User: The target is a putative inner membrane protein from Salmonella enterica, and the binder is a nanobody.
Target sequence: MLSLTPDALNLSGNDFFKFWVSGNQRDKLRAGVYLLGVEDATENKLWCGYALFKTLTLNELVYVSLKNKTNEELSSRAAELIINKLIEYPCNI
Starting nanobody sequence: DVQLQESGGGLVQAGGSLRLSCAASGSISSMLDIGWWRQAPGKEREFVARIQRSGTKQLADSVKGRFTISIDSAENTLALQMNRLKPEDTAVYYCFAVLDGQYWGQGTQVTVSS

Modelled complex:
């Protein structure tokens, strides 16, 4: 891995998703920690996890959202794409 | 701190149209998400439509083909054009935005009579 890390600022959705689904365990772990960081920093402020109890894990919902995007749609920042799915679940409904 | 103010609600006969507007105190272009939710008496608040910062629009299945969501950048307002209204569209409609937190408007009543 000469020039790419999953930790870089301005990480694109393309690079994040590539690392998240990678067979390389180190890349997969770093993508998982990145995802957890975005979720932890934004829960109870931009979105709430309470509604997610019933059906799917939080990460599975984000995975399905990103899996279904085109490469052009994934060119945005990974954190923005993750947040865009999470904010579908507002607090205090 | 974002303030949202809805207008355009009212009473309309089934099959009619209404246009809701939402004025925002902060720049709409800076928001991560801006949209409409609605709440009928005795029901939970439900999603209607949104525009994300990327320009991507999403509408609830129950309103696709009938409702259109748009932003007027010059006026800094969000609009919801509601056509072919049905009695089941009767609700208080809330403007909703996400920026550094979540912000709700006070709501505007839409009543669709048979």
């Amino acid at each position: 891995m000469l020039s790419l890390t999953p930790d870089a600022l301005n990480l694109s959705g393309n690079d994040f998703f590539k690392f998240w689904v990678s067979g390389n365990q180190r890349d997969k772990l770093r993508a998982g920690v990145y995802l957890l960081g975005v979720e932890d920093a934004t829960e109870n402020k931009l979105w709430c996890g309470y509604a997610l109890f019933k059906t799917l894990t939080l990460n599975e919902l984000v995975y399905v959202s990103l899996k279904n995007k085109t490469n052009e749609e994934l060119s945005s920042r990974a954190a923005e794409l993750i947040i865009n799915k999470l904010i579908e679940y507002p607090c205090n409904i | 701190d974002v303030q949202l103010q809805e207008s355009g609600g009212g009473l309309v006969q089934a099959g009619g149209s209404l246009r809701l507007s939402c004025a925002a105190s902060g720049s709409i272009s800076s928001m991560l998400d801006i949209g409409w939710w609605r709440q009928a008496p005795g029901k939970e608040r439900e999603f209607v439509a949104r525009i994300q910062r990327s320009g991507t629009k999403q509408l609830a299945d129950s309103v696709k083909g009938r409702f259109t969501i748009s932003i007027d950048s010059a006026e800094n307002t969000l609009a919801l054009q509601m056509n072919r209204l049905k009695p089941e569209d009767t609700a208080v409609y809330y403007c909703f935005a996400v920026l550094d937190g979540q912000y709700w408007g006070q709501g505007t009543q839409v009543t669709v009579s048979s």
Everything said here about structure or binding, outcomes included, comes from computer prediction and not from measurement.
The first trial pairs two mutations, D33R and V98L. Counting straight along each chain, the binder's Asp33 is in CDR1 and packs against the target's Ile87, while its Val98, in CDR3, rests on the target's Leu46 and Ile87. Gain, loss or no change from D33R with V98L?

Expert: Loss, and a large one by prediction. The starting sequence remains the parent sequence. The model doesn't settle on a trustworthy placement for this variant, so there are no new contacts to read. One plausible reason is that Arg33 brings a long, charged side chain to a spot beside greasy Ile87. V98L is a milder change, but the trial can't separate the two.

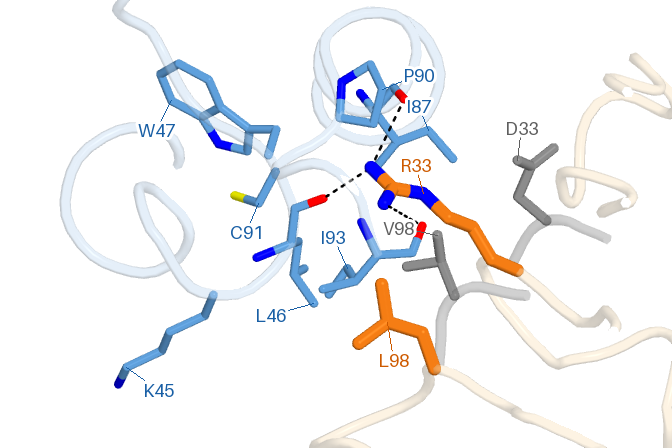
Close-up of D33R and V98L near the target's Leu46, Ile87 and Pro90, with the old side chains in gray, the new ones in orange and the target's residues in blue. Each close-up shows one of several predicted models, with close polar atoms joined by dashes; the text goes by what most predictions agree on, which may be fewer bonds.

User: Next is Q52L alone. Gln52, in the binder's CDR2, lies against the target's Asn84 and hydrogen-bonds to its backbone. Could you possibly give me your verdict on Q52L: a help, a hindrance, or neither for binding the target?

Expert: Neither, really; predicted binding stays about the same, and the parent sequence is unchanged. Leu52 still packs against Asn84 but can't make the hydrogen bond. The binder's Arg50 now makes one to the backbone of Asn84, which may offset the loss.

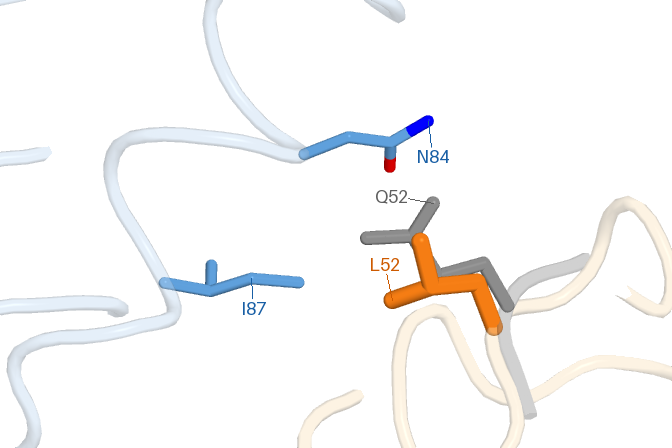
Close-up of Q52L beside the target's Asn84 and Ile87.

User: Arg50 itself is the next site, with R50I. This CDR2 residue packs against the target's Glu88 in the parent sequence. Is the R50I variant predicted to strengthen or weaken binding to the target?

Expert: Predicted to weaken it, by a wide margin, so Arg50 stays. No reliable pose emerges for the variant. The likely reason is charge: Arg50 is positive and suits the acidic Glu88, whereas isoleucine has no charge to offer.

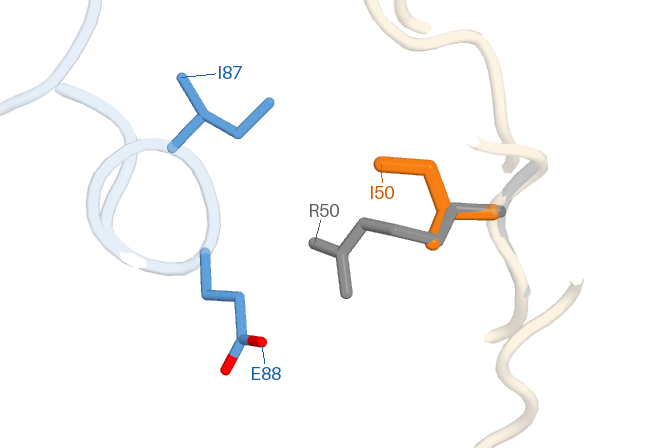
Close-up of R50I, laid onto the earlier design's pose, near the target's Ile87 and Glu88.

User: Now R50E comes together with Q102R. Arg50 still packs against the target's Glu88. Gln102, in CDR3, packs against the target's Leu46, Pro90 and Cys91, and its side chain hydrogen-bonds to the backbone of Leu46 and Cys91. Does this pair make the binder–target association less stable?

Expert: Yes, the association is predicted to become far less stable, and the parent sequence stands. The predicted complex is too uncertain to give contacts. Glu50 would set a negative charge near the negative Glu88, which probably hurts. Q102R may add to the damage, but it isn't tested apart from R50E.

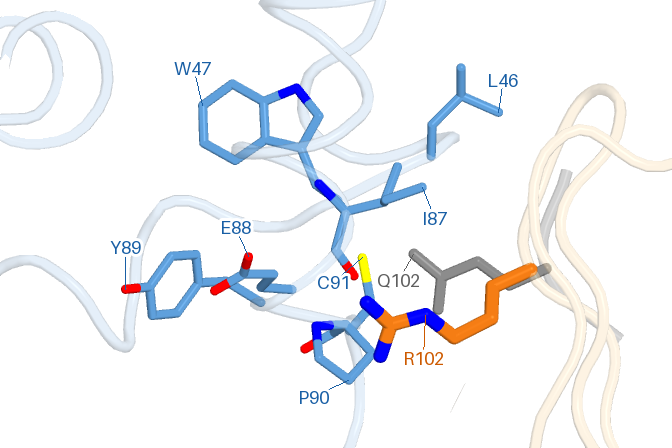
Close-up of Q102R, laid onto the earlier design's pose, near the target's Leu46, Pro90 and Cys91.

User: The fifth trial joins L32K in CDR1 to V98T in CDR3. Leu32 makes only light contact with the target's Leu46, Ile83, Asn84 and Ile87, and Val98 packs against Leu46 and Ile87. Is this double mutation an upgrade?

Expert: No, it's predicted to be a steep downgrade, and neither mutation is kept. Again the modelled placement can't be trusted. Both changes make the binder more polar where the target shows leucine and isoleucine, a poor match in general. How much each contributes is unknown.

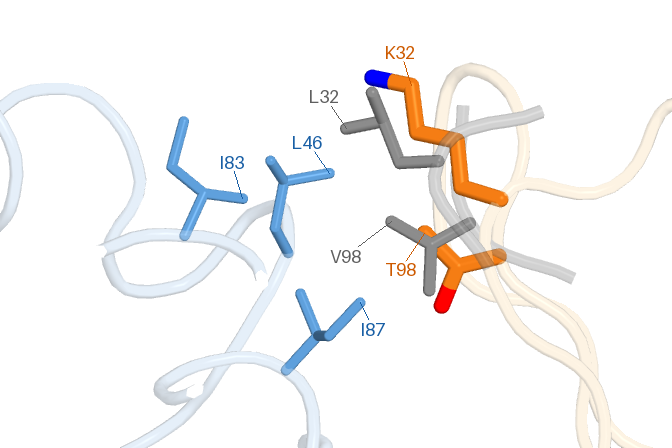
Close-up of V98T and L32K near the target's Leu46, Ile83 and Ile87.

User: R53E is next. Arg53, in CDR2, just grazes the target's Glu80. I would be grateful to learn whether the R53E variant is expected to keep, gain or lose binding to the target.

Expert: Likely to lose binding, and heavily, according to the prediction. Arg53 remains in the parent sequence. The variant's pose is unsettled, so its contacts can't be described. The simplest inference is repulsion, since Glu53 would bring a negative charge towards the negative Glu80.

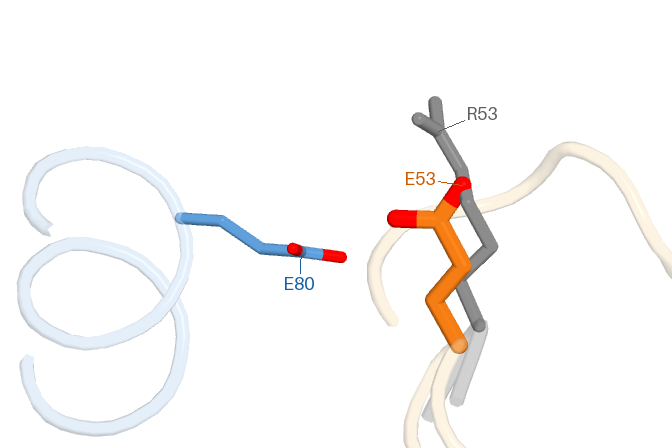
Close-up of R53E near the target's Glu80.

User: Two CDR3 mutations follow, L99Q and G101L. Leu99 lightly touches the target's Leu46, and Gly101 sits close to Lys45 and Leu46 without much contact. Gain, loss or no change from the pair?

Expert: Loss, a plain one in the predictions, and the parent sequence carries on unaltered. There is no dependable pose to examine. Gly101 has no side chain, so the bulk of leucine may be hard to fit there, but L99Q could also be at fault.

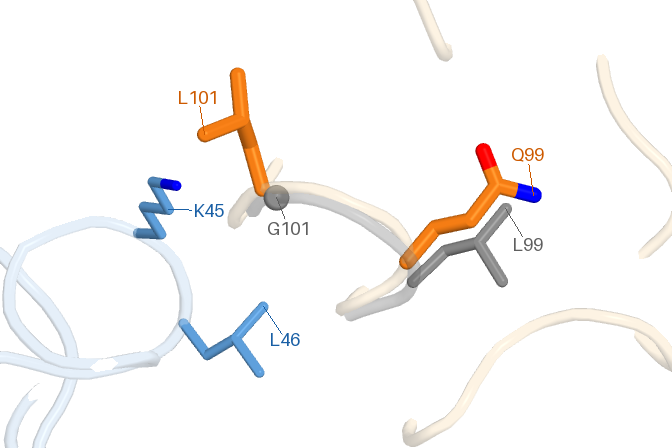
Close-up of G101L and L99Q near the target's Lys45 and Leu46.

User: D33S returns to CDR1, where Asp33 packs against the target's Ile87. Could you possibly give me your verdict on D33S: a help, a hindrance, or neither for binding the target?

Expert: A help, with clearly better predicted binding, so D33S is carried forward in a new parent sequence. Ser33 touches Ile87 only lightly. Elsewhere, the side chain of Arg50 gains a hydrogen bond to the backbone of Asn84. Serine is smaller than aspartate and uncharged, which probably sits more easily beside a greasy isoleucine.

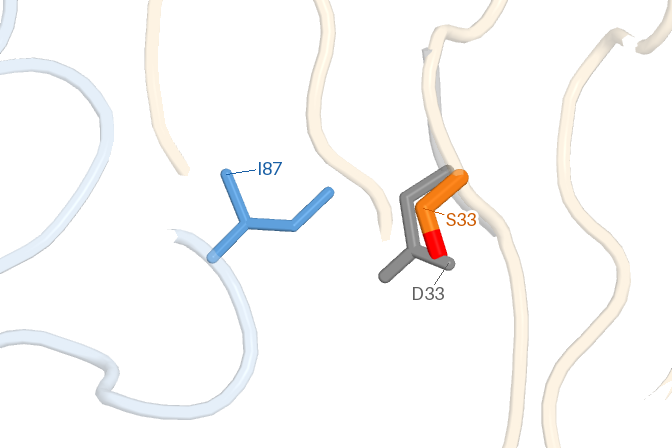
Close-up of D33S beside the target's Ile87.

User: With Ser33 in place, R50K is tried. Arg50 now hydrogen-bonds to the backbone of the target's Asn84 and forms a salt bridge with Glu88. Is the R50K variant predicted to strengthen or weaken binding to the target?

Expert: Predicted to weaken it, though less drastically than R50I. The parent sequence keeps Arg50. Lys50 is modelled with the same hydrogen bond and the same salt bridge, so the contacts don't explain the drop. Positive charge alone seems not to be enough here.

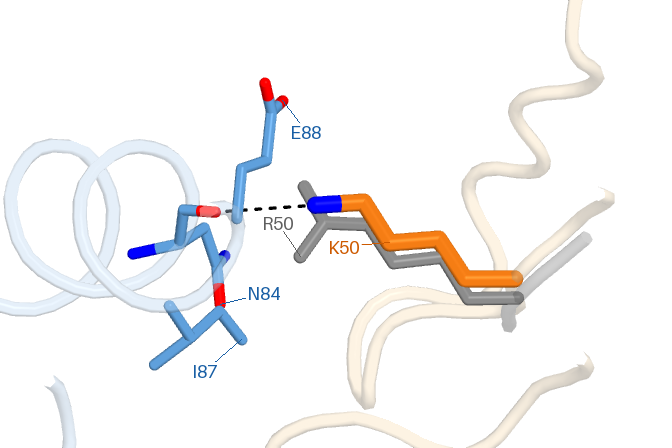
Close-up of R50K near the target's Asn84, Ile87 and Glu88.

User: Q58R also adds positive charge in CDR2. Gln58 brushes the target's Glu88. Does Q58R make the binder–target association less stable?

Expert: Yes, the association is predicted to become less stable, and Gln58 is retained. Arg58 still makes only slight contact with Glu88. Meanwhile, two hydrogen bonds to Asn84 disappear, one from Arg50 and one from Gln52. A second positive charge near Arg50 may disturb an arrangement that already answers Glu88.

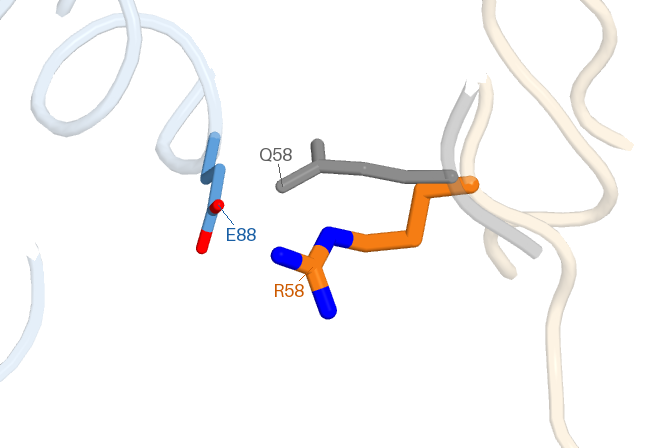
Close-up of Q58R near the target's Glu88.

User: The next trial combines L32I in CDR1 with R53F in CDR2. Leu32 lightly touches the target's Leu46, Ile83 and Asn84, while Arg53 now forms a salt bridge with Glu80. Is the combination an upgrade?

Expert: No, a severe downgrade by prediction, and both mutations are dropped. Ile32 packs against Ile83, but Phe53 has no steady contact with the target, and Gln52 loses its hydrogen bond to Asn84. Phenylalanine can't replace the salt bridge to Glu80, which is the likeliest cause, though L32I isn't tested alone.

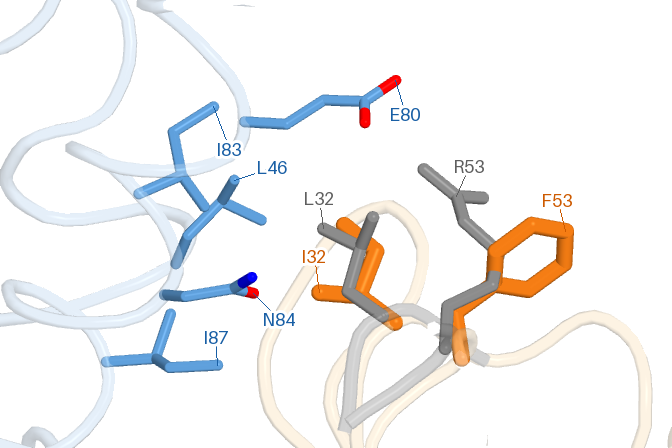
Close-up of L32I and R53F near the target's Glu80, Ile83 and Asn84.

User: Q52L comes back, this time with K57I, also in CDR2. In the current parent sequence, Gln52 packs against the target's Asn84 and hydrogen-bonds to it, and Lys57 has no steady contact with the target. I would be grateful to learn whether this variant is expected to keep, gain or lose binding to the target.

Expert: Likely to gain binding, and plainly so in the predictions. Both mutations join D33S in the parent sequence. Leu52 still packs against Asn84, Ile57 remains without steady contact, and the side chain of Gln102 gains a hydrogen bond to the backbone of Lys45. These contacts don't show clearly where the gain comes from. Q52L alone was neutral in the starting sequence, but K57I hasn't been isolated, so the credit stays shared.

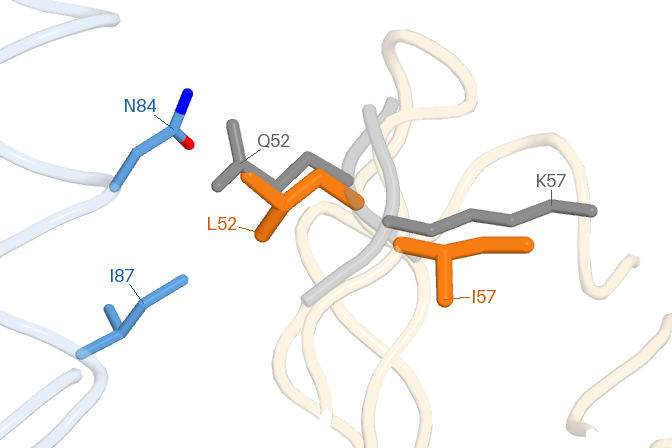
Close-up of Q52L and K57I near the target's Asn84 and Ile87.

User: L99G strips the side chain from CDR3's Leu99, which has only a light touch on the target's Leu46. Gain, loss or no change from L99G?

Expert: No change to speak of in predicted binding, and the parent sequence keeps Leu99. Gly99 stays about as close to Leu46 as before. The leucine side chain probably contributes little at this position.

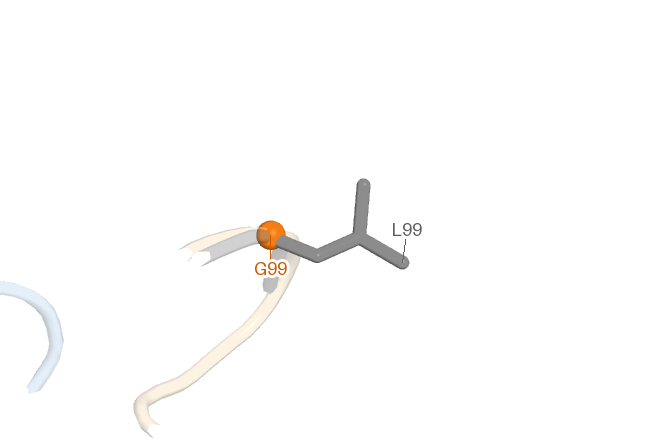
Close-up of L99G, where no target residue is close enough to be drawn.

User: G101Y puts a large aromatic residue where Gly101 lies near the target's Lys45 and Leu46. Could you possibly give me your verdict on G101Y: a help, a hindrance, or neither for binding the target?

Expert: A hindrance, with plainly weaker predicted binding, so Gly101 is kept. Tyr101 does pack against Lys45. Next to it, Gln102 trades its side-chain hydrogen bond to the backbone of Lys45 for a backbone-to-backbone one, and its side chain now bonds to the backbone of Leu46. On contacts alone this looks no poorer, so the loss isn't explained by them. Bulk in place of glycine may carry a cost of its own.

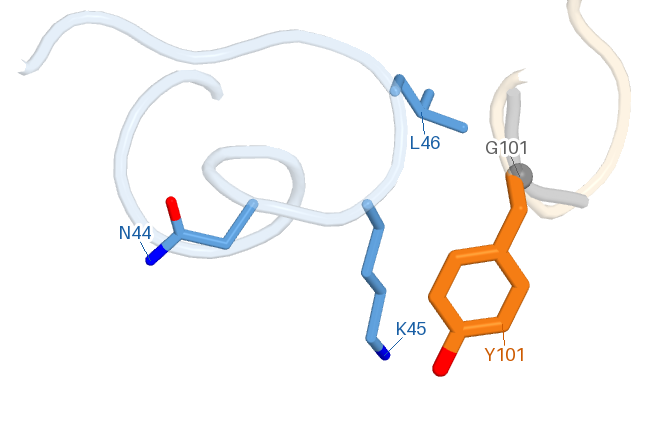
Close-up of G101Y near the target's Asn44, Lys45 and Leu46.

User: L32Y changes CDR1 again. Leu32 makes slight contact with the target's Leu46, Ile83 and Ile87. Is the L32Y variant predicted to strengthen or weaken binding to the target?

Expert: Predicted to strengthen it, clearly, and Tyr32 enters the parent sequence. It packs firmly against Leu46 and Ile83. The change has a price, since Arg50 loses both its hydrogen bond to Asn84 and its salt bridge with Glu88. The larger, aromatic side chain probably more than repays that by covering more of the greasy surface.

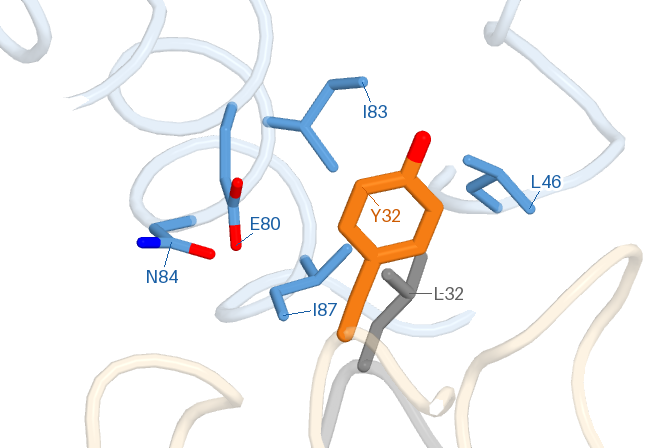
Close-up of L32Y near the target's Leu46, Ile83 and Ile87.

User: S33L then places a greasy residue at position 33, where Ser33 lightly touches the target's Ile87. Does S33L make the binder–target association less stable?

Expert: Yes, the association is predicted to become much less stable, and Ser33 stays. Leu33 packs against Ile87, and the side chain of Gln102 switches its hydrogen bond from the backbone of Lys45 to that of Leu46. Those contacts don't account for so large a loss. Leucine's extra size may be the problem, as closer contact with Ile87 clearly isn't enough.

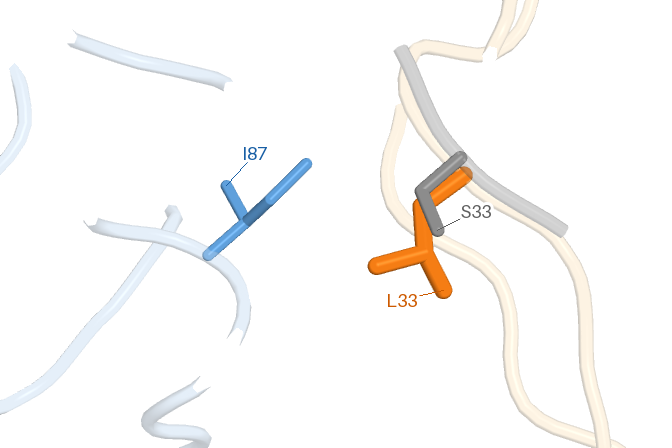
Close-up of S33L beside the target's Ile87.

User: Which sequence is best overall?

Expert: The one carrying L32Y, D33S, Q52L and K57I. Its binding is predicted to be far better than that of the starting sequence, and its modelled interface is confident.
Final nanobody sequence: DVQLQESGGGLVQAGGSLRLSCAASGSISSMYSIGWWRQAPGKEREFVARILRSGTIQLADSVKGRFTISIDSAENTLALQMNRLKPEDTAVYYCFAVLDGQYWGQGTQVTVSS

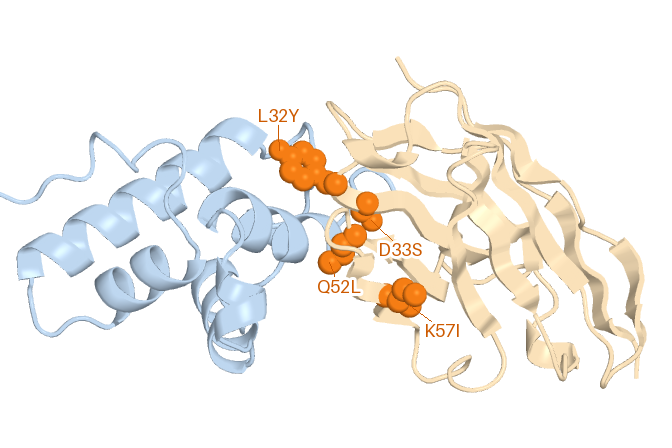
The whole final complex, with the target in pale blue, the binder in pale orange and the side chains that differ from the start shown as orange spheres.

User: So what does this target want from a binder?

Expert: The predictions favor greasy side chains over the target's hydrophobic surface, with positive charge facing its acids. In the final model, Tyr32 covers Leu46 and Ile83, Val98 covers Leu46 and Ile87, and Trp37, Phe96 and Trp104 gather around Pro90. Those three aromatics were never varied, so their importance is inferred from contacts alone.

At position 32, a large aromatic is favored. At 33, the predictions favor small, uncharged serine: aspartate does less well and leucine much worse, while arginine failed only in company with V98L. Position 98 appears to suit valine, though its mutations were always paired with others.

Arginine is favored at 50, near Glu88, where even lysine is predicted to be weaker. It's also favored at 53, where it pairs with Glu80 and glutamate does badly. More positive charge isn't automatically better, as Q58R shows. Leucine is acceptable at 52, and its pairing with Ile57 is favored, with the credit unresolved.

In CDR3, Gln102 is worth keeping for its hydrogen bonds to the target's backbone, although its only replacement came alongside R50E. Glycine is the safer choice at 101, and the side chain at 99 seems to matter little. Above all, the predictions advise against negative charge facing Glu80 or Glu88, and against bulk at 33 or 101 added just to gain contact.